Side-chain replacements in a nanobody designed against a Panacea domain protein

The target is an antitoxin SocA-like Panacea domain-containing protein from Alphaproteobacteria, possibly a single domain of it. Its site is a largely helical surface that mixes hydrophobic and charged residues. The binder is a 119-residue nanobody. All structures and binding effects described here are computed predictions, not measurements.

Target sequence: MTNLQLQKTLYLAQMTYMGQNDGEPLFEGSFEAWDYGPVEPSLYRKVRMFGSRPVSDVFLDARRFGDDDPRREFLMGICRDLLSKPASELVEITHWEDGAWAKNYVPGARGVQISDEDINQEYHDRLRAGDVEN

Starting nanobody sequence: EVQLVESGGGLVQPGGSLRLSCAASGFSFIAYIMSWVRQAPGKGLEWVSYILSSGGKSNYADSVKGRFTISRDNSKNTLYLQMNSLRAEDTASYYCARHLPFLPYYDVWGQGTLVTVSS

Predicted complex (target, then binder):
Amino acid sequence: MTNLQLQKTLYLAQMTYMGQNDGEPLFEGSFEAWDYGPVEPSLYRKVRMFGSRPVSDVFLDARRFGDDDPRREFLMGICRDLLSKPASELVEITHWEDGAWAKNYVPGARGVQISDEDINQEYHDRLRAGDVEN
Amino acid sequence: EVQLVESGGGLVQPGGSLRLSCAASGFSFIAYIMSWVRQAPGKGLEWVSYILSSGGKSNYADSVKGRFTISRDNSKNTLYLQMNSLRAEDTASYYCARHLPFLPYYDVWGQGTLVTVSS
């Protein structure tokens, strides 16, 4: 697991949770639109302190949810499924041309914040896109 | 290992009812959209219904709307399809499947359960 994989996975977990919970965020921090996709800067700095090595400590932080809290099961489960994917695939997923990252990304600028509303909207836009092609 | 197992199919008369179940294991059930898809003999796959984890949104194909009800019990990792007012055209193998909107299509399917509507 790399910091790049982790950041994209946490963004996708946030988007999925918000879309299924009336826009309520899983994480309180704000994501920003960086060159390689969405990043939450406080988490990025925390993980960077471990160098480029894979970090499993995110799952330890998730354990602060109670054992029966569905947020713990959700986070650990979705991270397990997504972290098996290469970083390049996760970057492609988060770079969706109609998504929140693409809407807010400005080349050469420092990371523009991605609003919670944009993240939630991306979930529902992806859901509708699937409906049309089915 | 990730598994979906359907049950509850069988022979039923037109106008009758059946309830299908799909038991999920090996993954975070609450993270996934769950769907029912069916395949009539000699035909292609037809999407039937999906349901979001929180119970916020469900949707149905026009051919089953008003007759079928999708539901899920996240504490039991189980998806249901209540089928009422069954017609001969509902005869098919019924599959449950999972997906996330940002992943391509349904990545895990069950083995299917056969529903036959015949007098």

Numbering is sequential along each chain rather than by an antibody scheme. Initially, the binder's CDR1 lies along target F74, G77 and D81, CDR2 meets target Q20, L127 and D131, and CDR3 reaches target L12, M15 and Y123. Replacements are always in the binder. Each trial is compared with the parent sequence, meaning the best design so far.

Trial 1 makes the replacement I30→H in CDR1, where isoleucine packs against target F74. Following this change, predicted binding is greatly reduced. No reliable pose emerges; a polar imidazole may be a poor substitute for this hydrophobic contact in the starting design.

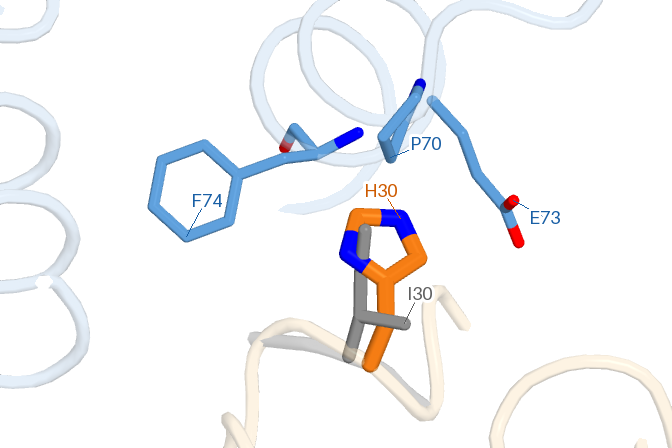
I30→H laid onto the parent's pose near target P70, E73 and F74, with the old side chain gray, the new one orange and target residues blue. Only one of the repeated predictions is pictured each time, with dashes for its possible hydrogen bonds; some don't hold up in repeat predictions, and the text doesn't count them.

Trial 2 combines I30→H, A31→I and I33→L. Binder I30 and A31 rest on target F74, the A31 backbone hydrogen-bonds to target Q20, and I33 grazes target Y123 and L127. The target is expected to be bound less well than by the parent sequence. H30 meets target E73, I31 packs on target F74 and I78, and L33 only brushes target L127. Despite new bonds elsewhere, the backbone bonds from binder positions 31 and 53 to Q20 disappear, as does a salt bridge from binder R98 to target D81, which may explain the decline.

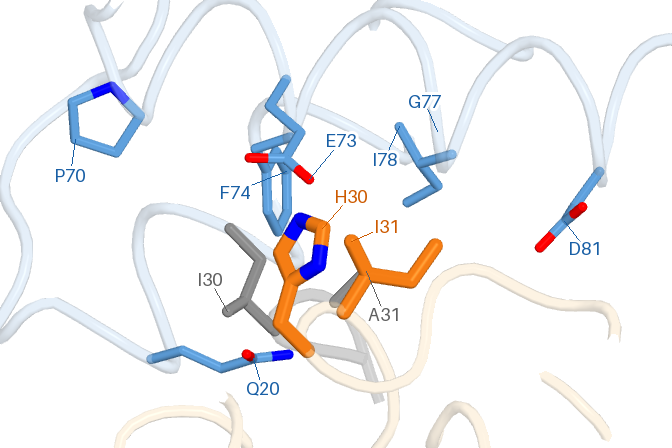
A31→I and I30→H near target Q20, E73, F74 and I78.

Trial 3 introduces Y105→R in CDR3, where tyrosine just reaches target E133. In terms of predicted binding, this improves on the parent sequence, and it is carried forward. R105 forms a salt bridge with target D131 and hydrogen-bonds to target N134 and the G130 backbone. A long cationic side chain plausibly suits this acidic C-terminal tail, although binder R98 loses its salt bridge.

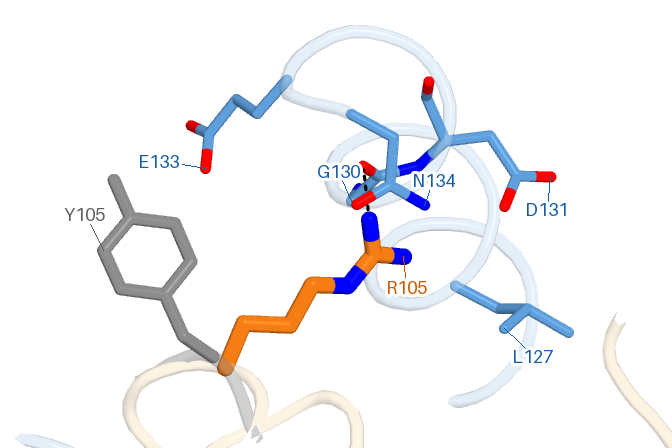
Y105→R near target G130, D131, E133 and N134.

Trial 4 applies I30→H with R105 present, again removing the isoleucine that lies against target F74. Scored against the parent sequence, the variant's computed binding is judged far worse. The model again finds no dependable pose, so R105 does not appear to compensate.

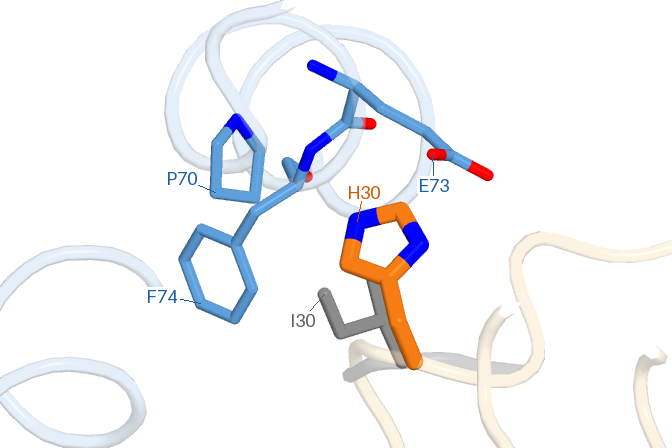
I30→H laid onto the parent's pose near target P70, E73 and F74.

Trial 5 tests F102→P in CDR3. The phenylalanine sits among target L12, M15, L82, I93 and R126. The variant is predicted to bind much less tightly than the parent sequence. It has no convincing pose; proline probably leaves this mostly hydrophobic pocket unfilled and may also distort the loop.

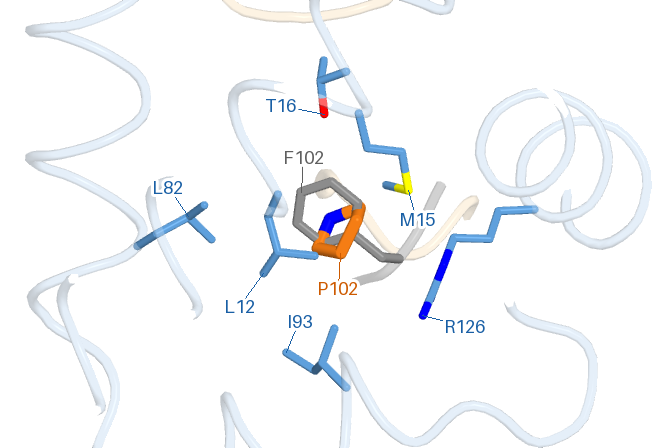
F102→P near target L12, M15, L82, I93 and R126.

Trial 6 replaces the same pocket-filling residue through F102→V. Following this replacement, modelled binding is sharply reduced, and the pose is again unresolved. Valine is hydrophobic and lacks proline's ring constraint, so both variants suggest that the pocket needs phenylalanine's size or flat shape.

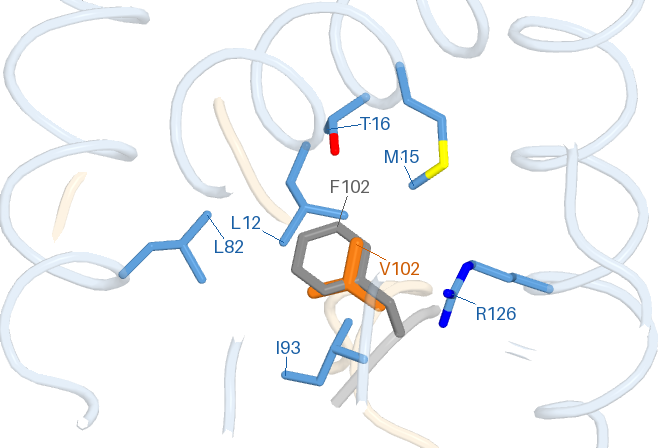
F102→V near target L12, M15, L82, I93 and R126.

Trial 7 makes L103→I, at a leucine that leans on target K85. The target is predicted to be bound far more weakly than by the parent sequence. I103 still touches K85, so the contacts do not explain the loss. Branching next to the backbone might disturb neighboring binder F102.

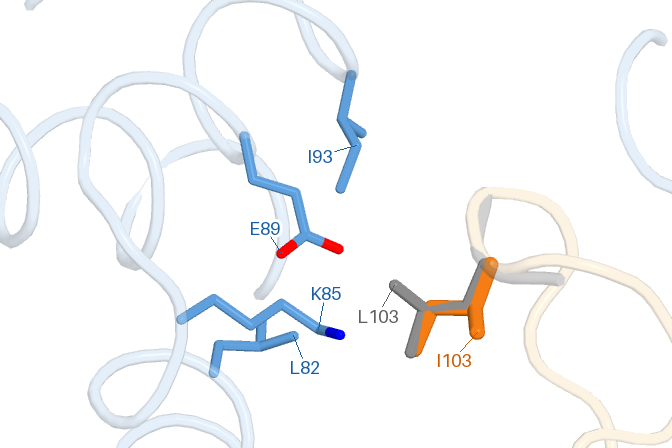
L103→I near target L82, K85, E89 and I93.

Trial 8 combines A31→I, I33→L and L52→A. In this parent, A31 packs on target F74 and I78, I33 skims target Q20, Y123 and L127, and L52 contacts target Y123. For predicted binding, the combination is a large step backward. No trustworthy pose results, and the loss cannot be assigned to one replacement.

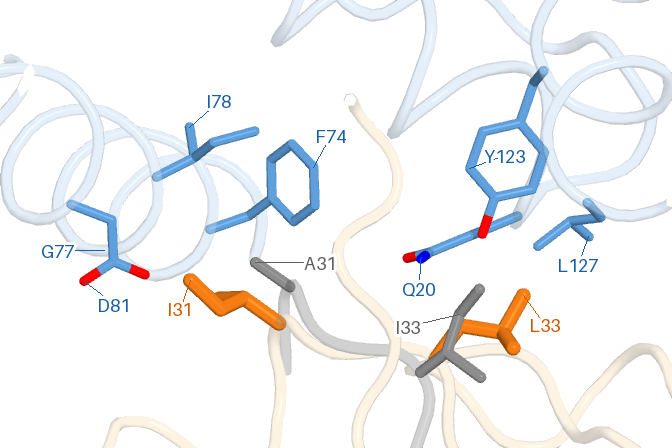
A31→I and I33→L near target Q20, F74, I78, Y123 and L127.

Trial 9 introduces H99→F in CDR3, where histidine has no lasting target contact. Scored against the parent sequence, its predicted binding is judged better, and F99 is retained. The ring packs on target L127, G130 and V132, probably covering nonpolar surface that histidine leaves unused. The pose also shifts: binder S28 gains hydrogen bonds to target R80, D81 and the G77 backbone, while binder I30 leaves target F74.

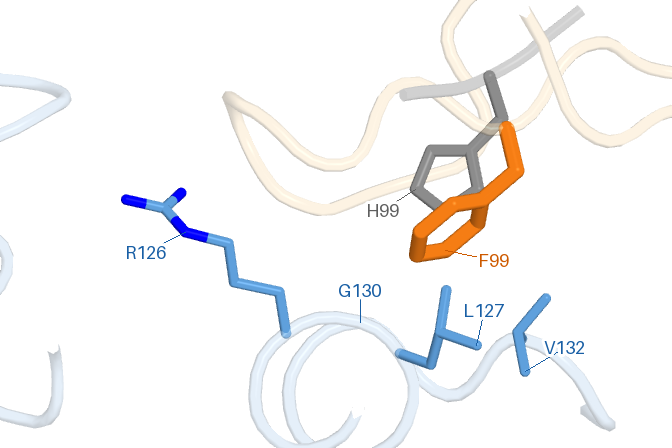
H99→F near target R126, L127, G130 and V132.

Trial 10 combines S28→G, Y50→L and S54→A. S28 holds the bonds just described, Y50 lies on target V132 and E133, and S54 lightly touches target N21. The variant is expected to bind far less tightly than the parent sequence. Its pose is uncertain. Removing the S28 hydroxyl or the Y50 ring could be responsible, but the effects are not separated.

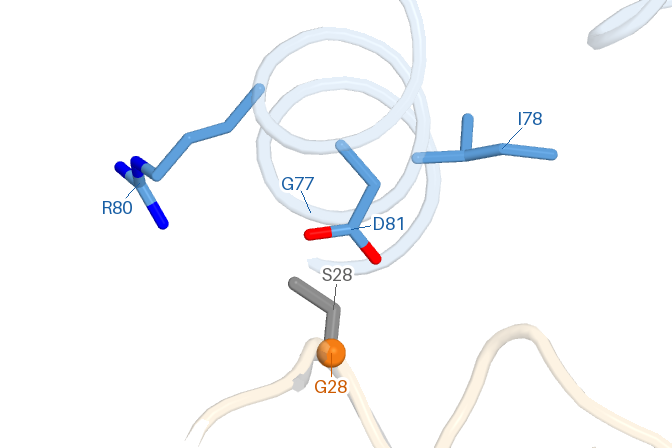
S28→G near target G77, I78, R80 and D81.

Trial 11 tests L52→A alone, at a CDR2 leucine that now packs against target Q20. Following the replacement, predicted binding is reduced. Alanine scarcely reaches Q20, suggesting that leucine's length provides useful packing.

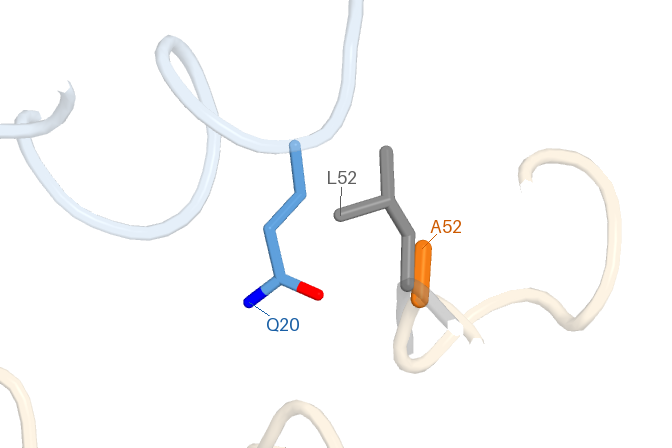
L52→A near target Q20.

Trial 12 makes S35→A, at a serine in marginal contact with target V132. The target is expected to be bound much less well than by the parent sequence. A35 has no stable target contact, and although some contacts appear elsewhere, binder S28 loses its bonds to target G77, R80 and D81. The S35 hydroxyl may help position the loops indirectly.

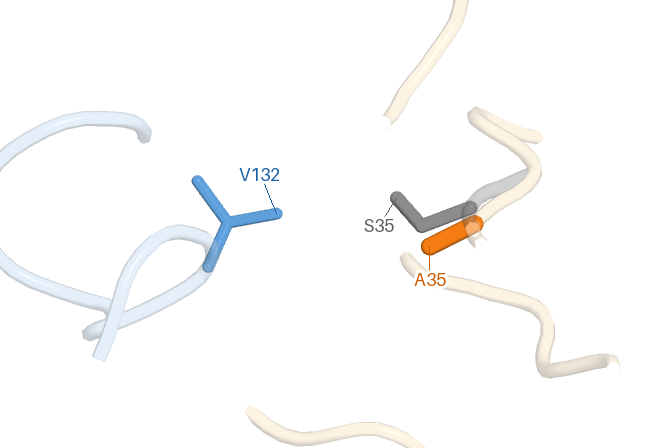
S35→A near target V132.

Trial 13 tests A31→I alone. The alanine packs on target I78, and its backbone bonds to target Q20. In predicted binding, this is a step back from the parent sequence. I31 adds packing on target F74 but loses the Q20 bond, and binder S28 loses a bond to target D81. The extra bulk may displace CDR1 in this context.

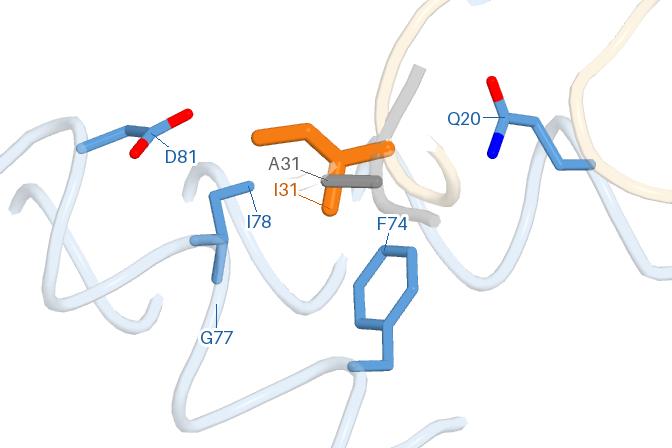
A31→I near target Q20, F74, I78 and D81.

Trial 14 applies I30→H, A31→I and I33→L to the parent carrying F99 and R105. Here I30 touches target E73, A31 contacts target Q20 and I78, and I33 packs on target Y123 and L127. The variant's computed binding is judged better than that of the parent sequence, and all three replacements are kept. H30 hydrogen-bonds to the E73 backbone, I31 keeps the Q20 bond while covering target F74, G77 and I78, and L33 spans target L127 and V132. The contrast with trial 2 may reflect the shifted pose, in which position 30 has already left F74. Since A31→I alone is unfavorable, the gain seems to need one or both of its partners.

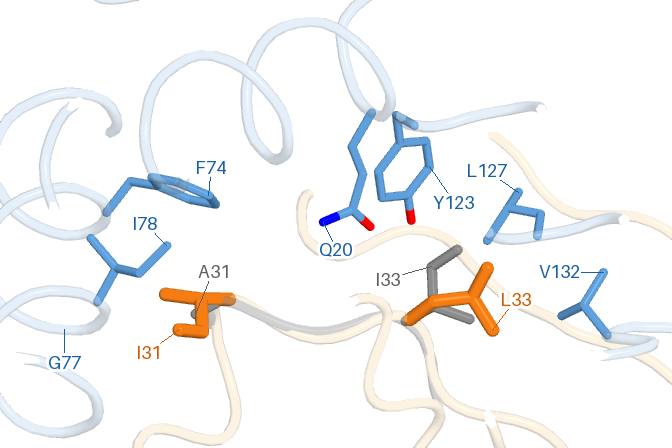
A31→I and I33→L near target Q20, F74, I78, L127 and V132.

Trial 15 introduces Y106→D in CDR3. The tyrosine packs on target V132 and hydrogen-bonds to its backbone. The variant is predicted to bind much less tightly than the parent sequence. D106 makes no persistent contact, and binder L33 also loses V132. Aspartate is probably too short, and its charge may be repelled by the acidic tail.

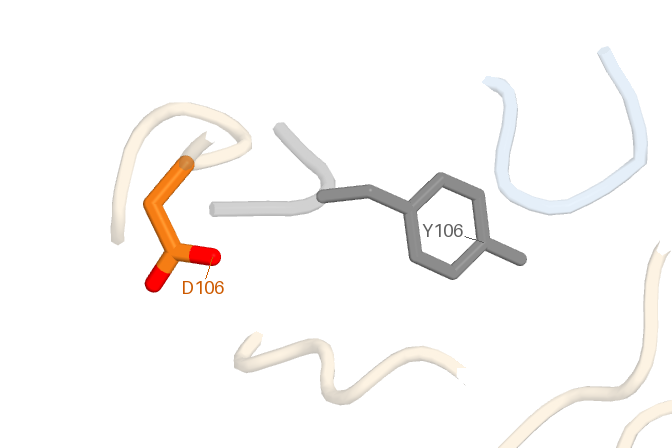
Y106→D with the old binder laid onto the new pose, and no target residue close enough to be drawn.

Trial 16 makes S28→T, at the serine that bonds to target G77, R80 and D81. Following this replacement, modelled binding is reduced. T28 keeps the R80 bond and packing on G77 but loses the other bonds, and binder H30 no longer bonds to target E73. The added methyl group may crowd this close approach to the helix.

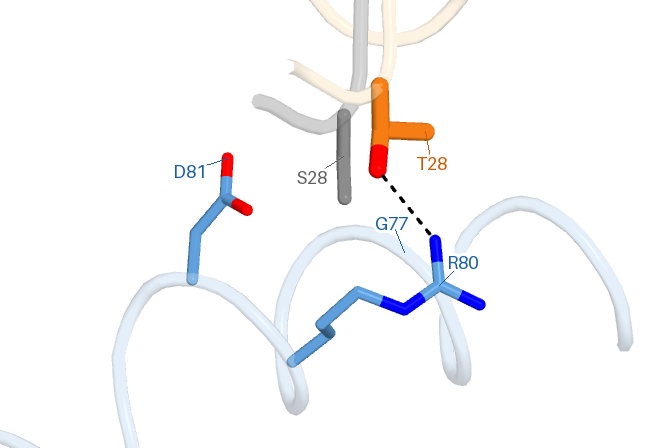
S28→T near target G77, R80 and D81.

Trial 17 tests S54→Y in CDR2, where serine only skirts target Q20 and N21. The target is predicted to be bound about as well as by the parent sequence, which stays unchanged. Y54 packs on target P70 and F74 and bonds to the P70 backbone. These gains may be offset by CDR1 losing some contact with target D81 and V132.

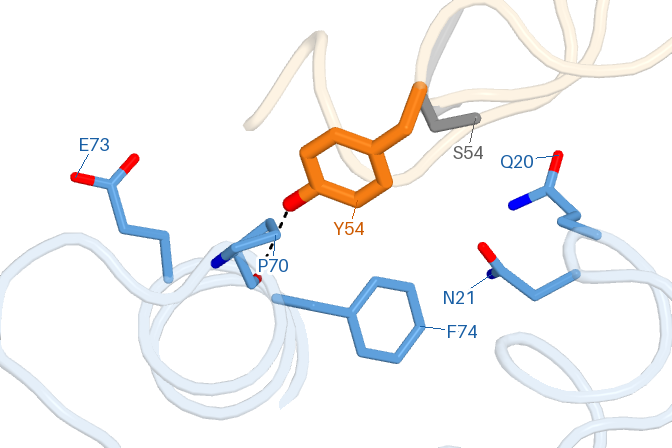
S54→Y near target Q20, N21, P70 and F74.

Trial 18 combines Y32→A, L33→I and S54→D. Y32 packs against and hydrogen-bonds to target D81, L33 rests on target L127 and V132, and S54 lies loosely by target Q20 and N21. In predicted binding, the variant falls far behind the parent sequence. No credible pose is obtained. Losing the Y32 contact is a plausible cause, but none of the replacements is isolated.

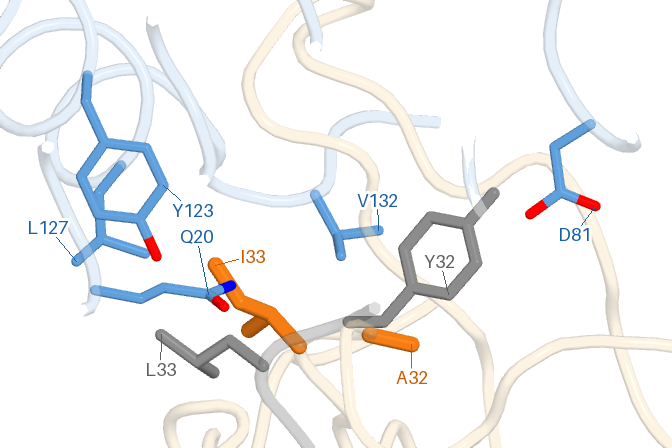
L33→I and Y32→A near target Q20, D81, L127 and V132.

The best design is that of trial 14, carrying I30→H, A31→I, I33→L, H99→F and Y105→R. Its interface is modelled with confidence, and it is predicted to bind far better than the starting nanobody.

Final nanobody sequence: EVQLVESGGGLVQPGGSLRLSCAASGFSFHIYLMSWVRQAPGKGLEWVSYILSSGGKSNYADSVKGRFTISRDNSKNTLYLQMNSLRAEDTASYYCARFLPFLPRYDVWGQGTLVTVSS

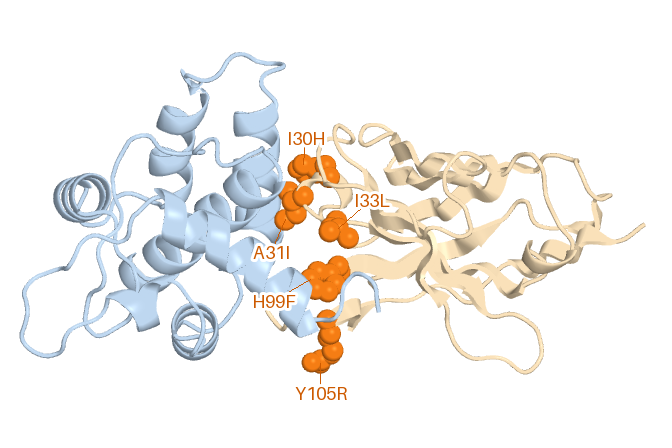
The final complex, with the target pale blue, the binder pale orange and side chains that differ from the start as orange spheres.

Against this target, the predictions favor a large aromatic residue at binder position 102 for the pocket of target L12, M15, L82 and I93, and phenylalanine at 99 over target L127, G130 and V132. They favor tyrosine at 106 against target V132, leucine at 52 against target Q20, and a small serine at 28, which joins binder Y32 in bonding to target D81. Arginine is preferred to tyrosine at 105, although its initial tail contacts are not evident in the final model. Binder H30, I31 and L33 are favored as a set, and only in the design carrying F99 and R105. The predictions argue against shrinking positions 52 or 102, placing aspartate at 106 by the acidic tail, and even the conservative replacements S28→T, S35→A and L103→I.